# Editing an antibody Fv against a Sporomusa DUF2188 protein

The starting design is an antibody Fv, set against a DUF2188 domain-containing protein from Sporomusa. Structures and effects on binding all come from computational prediction, so they are plausible estimates, not measurements.

Target: MAKIKIYKVCSDSNWCAFKTIDSAVALIAAEIEAEAEDMKIGEETRGYYIAVTEMTEEEYDNLPDFNGF

Starting design: VH: EVQLQESGAELVRPGTSVKMSCKAAGYIFTNFSIGWVKQRPGHGLEWIGDIDPGNGKTNYNEKFKGKATLTADTSSSTAYMQLSSLTSEDSALYYCARTRPQFKRYFGYWGQGTLVTVSA VL: DIVMTQSPASLSASVGETVTITCRASENIKYKVTWYQQKQGKSPQLLVYNARIRHEGVPSRFSGSGSGTQFSLKINSLQPEDFGSYYCQHTYSLPWTFGTGTKLEIK

Numbering runs sequentially along each chain. Binder residues are marked VH or VL, and the rest belong to the target.

The Fv grips two parts of the target. VH CDR-H3 lies along the tail, from Y60 to N67, and reaches the strand at C16 to F18. VL CDR-L1 and CDR-L2 cover the helix from S23 to E33. Each trial edits the incumbent, the best design so far, and is judged against it.

1. VH G108->A adds a methyl group at a CDR-H3 position with no lasting target contact. The predicted effect is neutral, and the edit is not kept. Alanine stays clear of the target too.

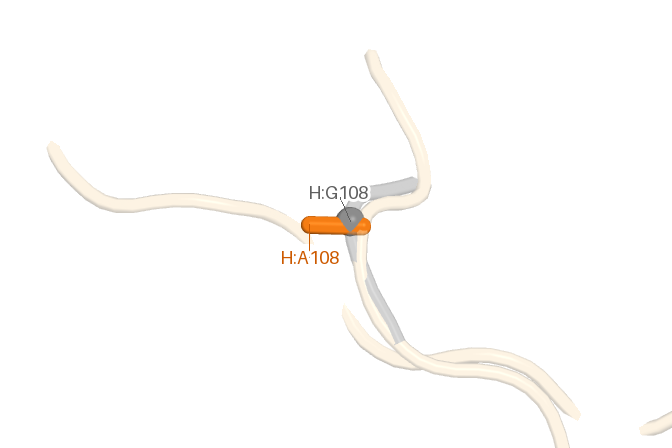
VH G108->A, with no target residue near enough to draw; close-ups show old side chains in gray, new ones in orange and target residues in blue. Dashes in these pictures mark polar contacts in a single prediction; the discussion ignores those that don't recur across predictions.

2. The edits are VH R100->I / VH P101->V / VH F107->L / VL R52->K. VH R100 grazes Y60, VH P101 rests on Y60 and D61, and VH F107 makes no contact. VL R52 lies over A29 and A30 and forms a salt bridge with E33. The predicted effect is positive, making this the incumbent. VH V101 and VL K52 keep their predecessors' partners, while VH I100 and VH L107 stay off the target. With several neighbouring contacts lost, the interface offers no clear explanation, and no single edit can take the credit.

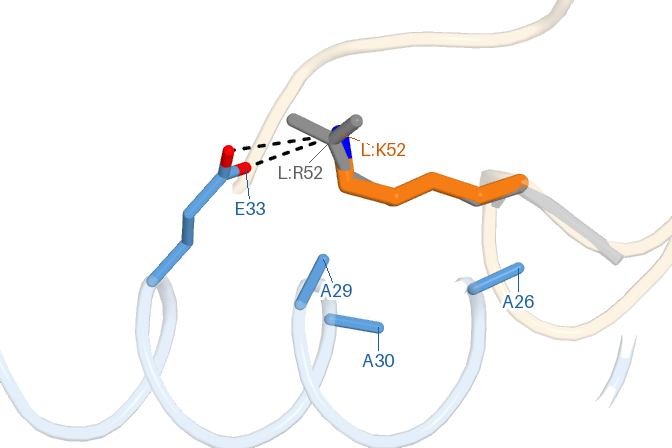
VL R52->K beside target A26, A29, A30 and E33.

3. VL K32->H replaces a lysine that hydrogen-bonds to the N67 backbone. The predicted effect is negligible, so the incumbent stays. Histidine loses that bond, and VH R105 loses its own to N67, suggesting that this part of the tail contributes little.

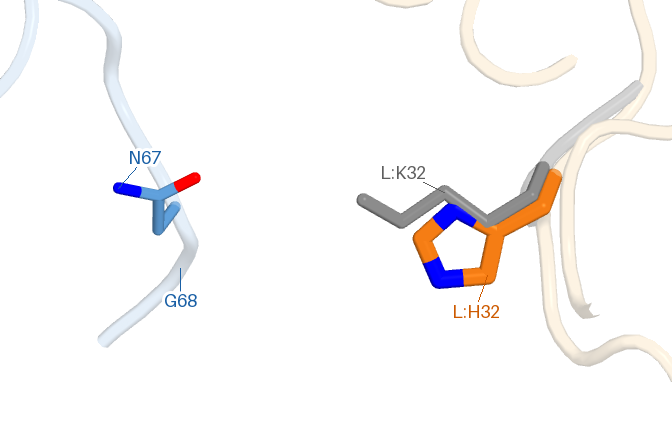
VL K32->H near target N67 and G68.

4. VL K52->W exchanges the lysine covering A29 and A30, and paired with E33, for a large aromatic. Here the predicted effect is negative, and the edit is dropped. Tryptophan spreads over A26, A29, A30 and E33 but cannot form the salt bridge, and contacts with D61 and N67 fade elsewhere. The added surface probably fails to repay the lost charge pair.

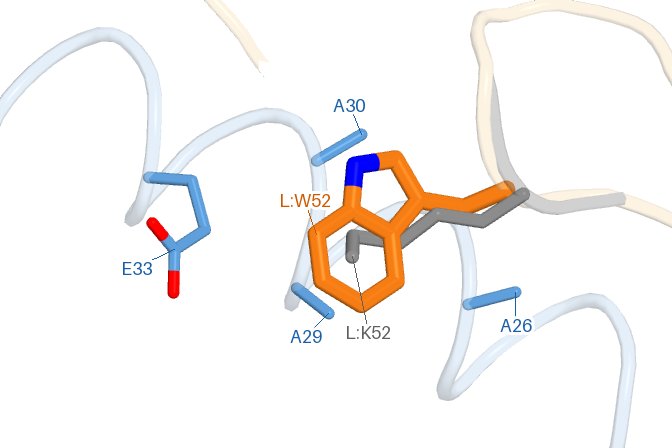
VL K52->W against target A26, A29, A30 and E33.

5. VL I53->Y alters a side chain nestled among F18, S23, A26 and L27, where strand meets helix. The predicted effect is strongly negative, and the incumbent stands. The variant has no reliably predicted binding position. A long, rigid phenol is probably too much for a hollow that fits isoleucine.

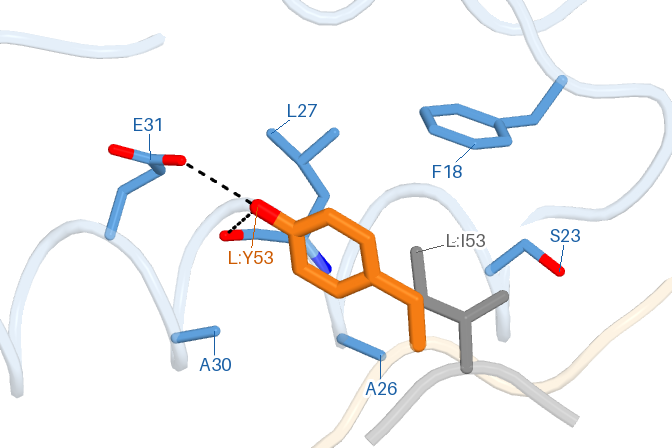
VL I53->Y with target F18, S23, A26, L27, A30 and E31.

6. In VH T99->S / VL K32->Y / VL H55->D, only the lysine starts with a target contact, its bond to the N67 backbone. The combination has a positive predicted effect and becomes the incumbent. None of the new residues holds on to the target, but VL N28 and VL S67 gain hydrogen bonds to E37, and VH Q102 regains its packing against A17. The benefit may be indirect, through how the loops sit.

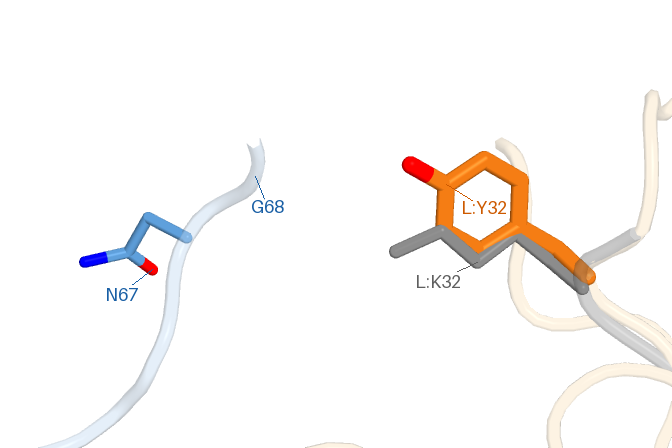
VL K32->Y near target N67 and G68.

7. VH S33->K / VH G108->A / VL Y32->K / VL D55->N changes positions that all lack a persistent contact. The predicted effect comes out negative, so nothing is kept. VL K32 recovers its bond to N67, while VL N28 loses its bond to E37. The cause is not isolated, but restoring the N67 bond is evidently not enough.

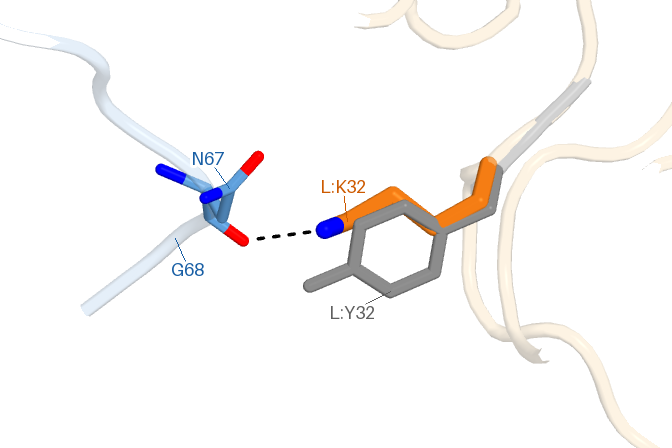
VL Y32->K near target N67 and G68.

8. Next comes VH V101->L / VL N50->Q / VL R54->T / VL E56->K. VH V101 rests on Y60 and D61, VL N50 skims L27 and A30, VL R54 skims D22 and S23, and VL E56 forms a salt bridge with K19. The set is discarded, with a strongly negative predicted effect. VH L101 keeps the same partners and VL Q50 and VL T54 remain marginal, but VL K56 leaves the target and the VL N28 bond to E37 goes. Reversing the charge opposite K19 is a plausible culprit, though it is not tested alone.

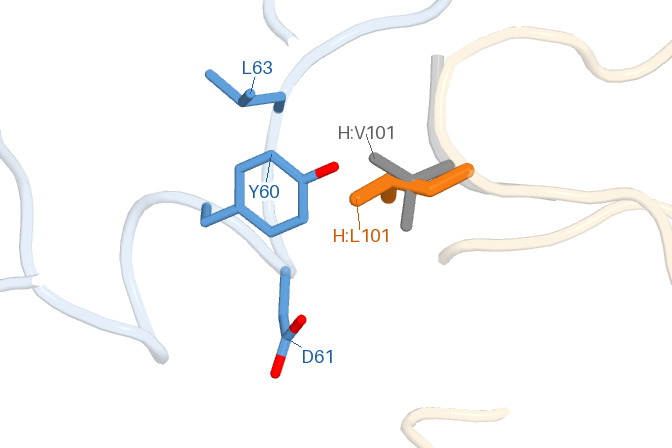
VH V101->L beside target Y60, D61 and L63.

9. VH Y106->I swaps a CDR-H3 aromatic that has no firm target contact for a branched aliphatic. The predicted effect is positive, and the variant takes over as incumbent. Isoleucine also stays off the target, yet VH F103 gains a backbone hydrogen bond to D65 and VL K52 reaches A26. The edit probably helps the loop settle against the tail.

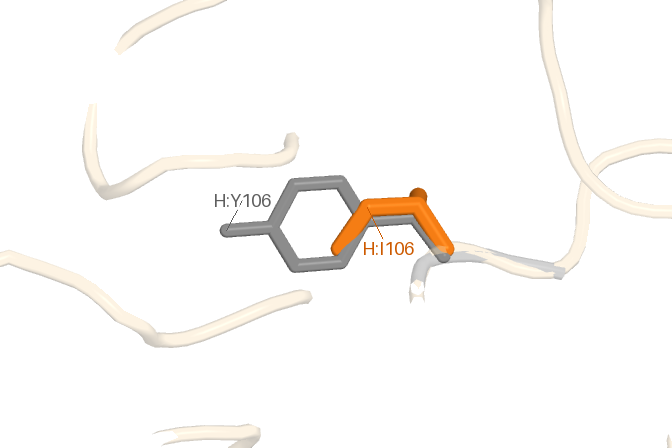
VH Y106->I, with no target residue near enough to draw.

10. The edits are VH Q102->S / VH F103->K / VL I53->T. VH Q102 touches A17 and L63 and hydrogen-bonds to the backbones of A17 and F66. VH F103 lies against F18 and F66, with its backbone bonded to D65, and VL I53 fills the hollow by F18 and L27. The predicted effect is severely negative, and the incumbent holds. No dependable arrangement of the complex emerges. Shortening the glutamine while making both hydrophobic anchors polar likely dismantles the core.

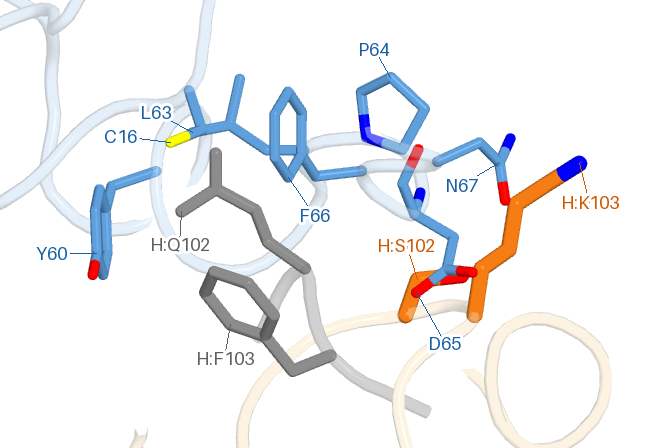
VH Q102->S / VH F103->K, laid onto the earlier design's pose, with target C16, Y60 and L63 to N67.

11. VL Y49->S trims a framework tyrosine that only brushes F18. The predicted effect is neutral, and tyrosine stays. Serine makes no contact, while VL N50 settles against L27. The ring appears dispensable.

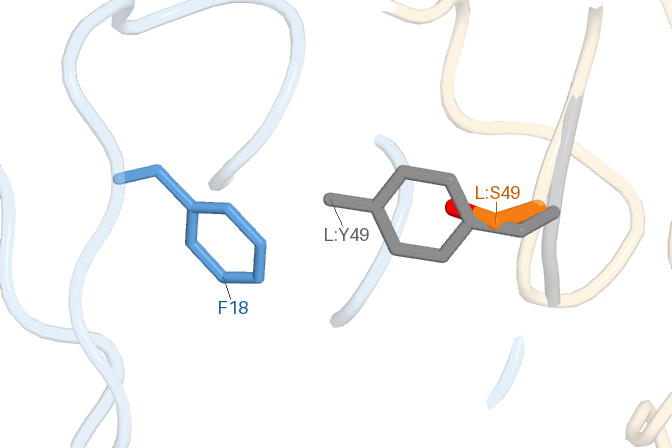
VL Y49->S near target F18.

12. VH Q102->R / VL Y49->F / VL I53->T revisits the glutamine bridging A17 and the tail, the tyrosine brushing F18, and the isoleucine in the hollow. A strongly negative predicted effect rules the set out. Arginine keeps the glutamine's bonds and adds one to Y60, but VH F103 and VH K104 lose their backbone bonds to D65. VL F49 makes no contact, and VL T53 retains only S23. The underfilled hollow is a likely cost, though arginine may share the blame.

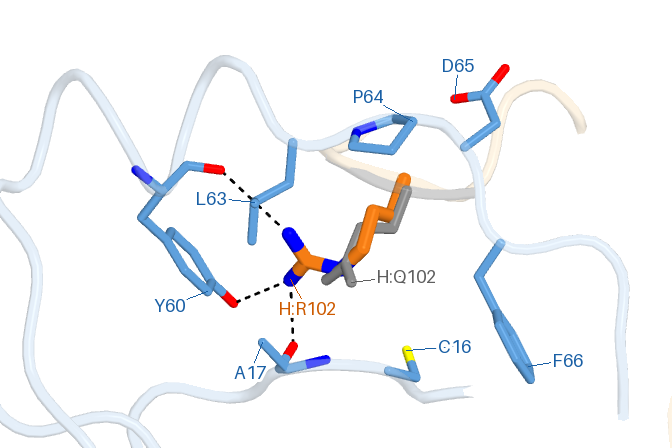
VH Q102->R among target C16, A17, Y60 and L63 to F66.

13. VL N50->Y enlarges a residue in glancing contact with L27 and A30. The predicted effect is essentially nil, leaving the incumbent in place. Tyrosine leans on L27 and VH F103 picks up C16, but the backbone bonds to D65 disappear. Gains and losses may cancel.

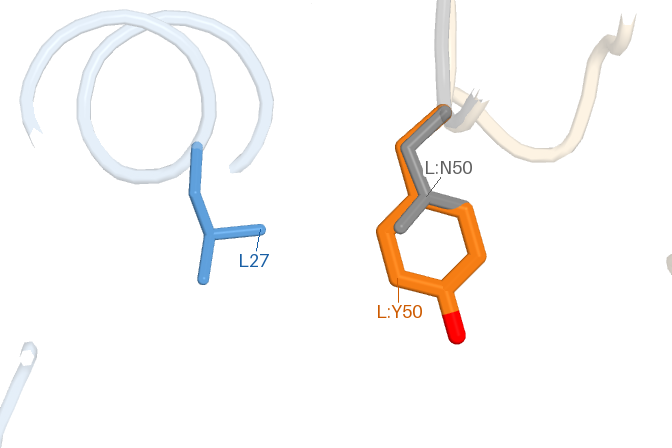
VL N50->Y beside target L27.

14. In VH N31->V / VH F103->Y / VL K30->Q, the asparagine hydrogen-bonds to N62, the phenylalanine contacts F18, F66 and D65, and the lysine rests on A34. The predicted effect is negative, and the edits are set aside. VL Q30 keeps A34, but VH V31 cannot make the N62 bond and VH Y103 holds only F66. VL N28 and VL G68 also lose bonds to E37. The added hydroxyl may suit the aromatic patch poorly, but any of these losses could matter.

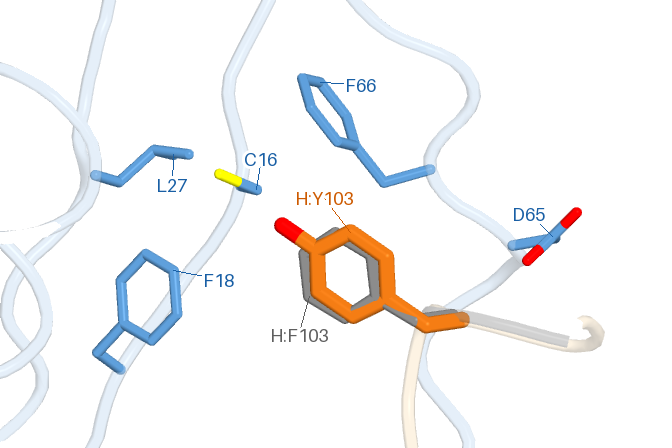
VH F103->Y with target C16, F18, L27, D65 and F66.

15. VH I28->F / VH F32->L / VH F103->M changes residues that graze N62 and D61, respectively, along with the ring against F18 and F66. Its predicted effect is negative, so the incumbent remains. VH F28 and VH L32 are out of contact, and VH M103 keeps the backbone bond to D65 but loses both aromatic partners. A flexible methionine probably substitutes poorly for a flat ring.

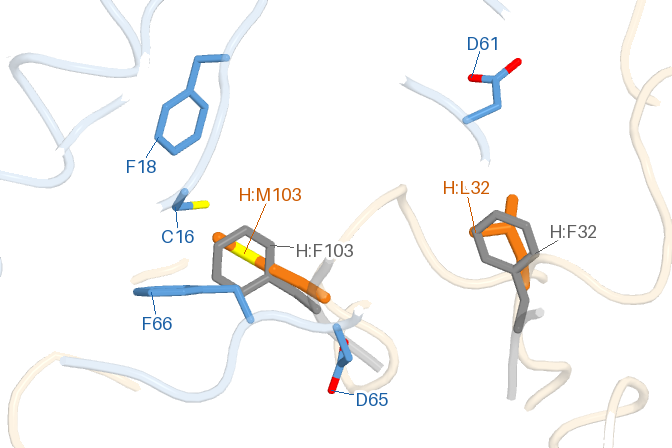
VH F103->M / VH F32->L with target C16, F18, D61, D65 and F66.

16. VL Y49->W / VL K52->L / VL I53->V replaces the tyrosine near F18, the lysine that spans the helix alanines and pairs with E33, and the isoleucine in the hollow. The predicted effect is sharply negative, and none is kept. Tryptophan now meets F18, but valine no longer reaches it, and leucine gives up A26 and the salt bridge. Those losses probably outweigh the new aromatic contact.

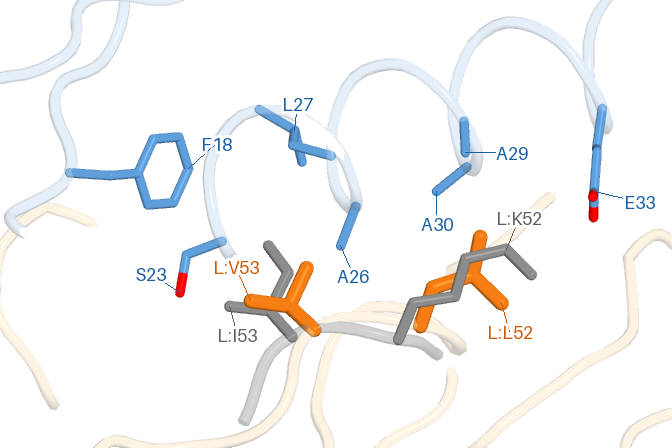
VL K52->L / VL I53->V with target F18, S23, A26, L27, A29, A30 and E33.

The best design comes from trial 9 and carries the edits of trials 2, 6 and 9: VH T99->S / R100->I / P101->V / Y106->I / F107->L and VL K32->Y / R52->K / H55->D. Its predicted effect relative to the start is strongly positive, and its interface is modelled with confidence.

Final design: VH: EVQLQESGAELVRPGTSVKMSCKAAGYIFTNFSIGWVKQRPGHGLEWIGDIDPGNGKTNYNEKFKGKATLTADTSSSTAYMQLSSLTSEDSALYYCARSIVQFKRILGYWGQGTLVTVSA VL: DIVMTQSPASLSASVGETVTITCRASENIKYYVTWYQQKQGKSPQLLVYNAKIRDEGVPSRFSGSGSGTQFSLKINSLQPEDFGSYYCQHTYSLPWTFGTGTKLEIK

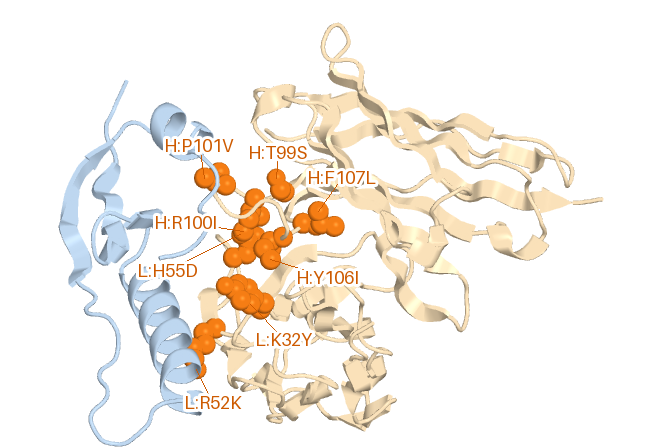
The final complex, with the target in pale blue, the binder in pale orange and side chains that differ from the start as orange spheres.

## What this target wants

The predictions favor a closely fitted hydrophobic core. VL I53 fills the hollow among F18, S23, A26 and L27, and VH F103 sets a plain aromatic ring against F18 and F66. Beside them, VH Q102 links strand to tail, VH V101 covers Y60 and D61, and the CDR-H3 backbone bonds to D65. The case against a bulky residue at VL 53 is direct, while the evidence against smaller ones, or against changing VH 102 and 103, comes from combined edits.

Around that core, the predictions favor complementary charge and hydrogen bonds: a long cation at VL 52 for E33, an acid at VL 56 for K19, VL Y31 for E31, VH N31 for N62, and donors at VL 28, 67 and 68 for E37. Bonds to N67 look optional, and VL 49 and 50 tolerate some change.

Avoid trading salt bridges for hydrophobic bulk or reshaping the core side chains. The predicted gains come instead with conservative swaps at contact positions and changes to loop residues that sit off the target, such as VH 106.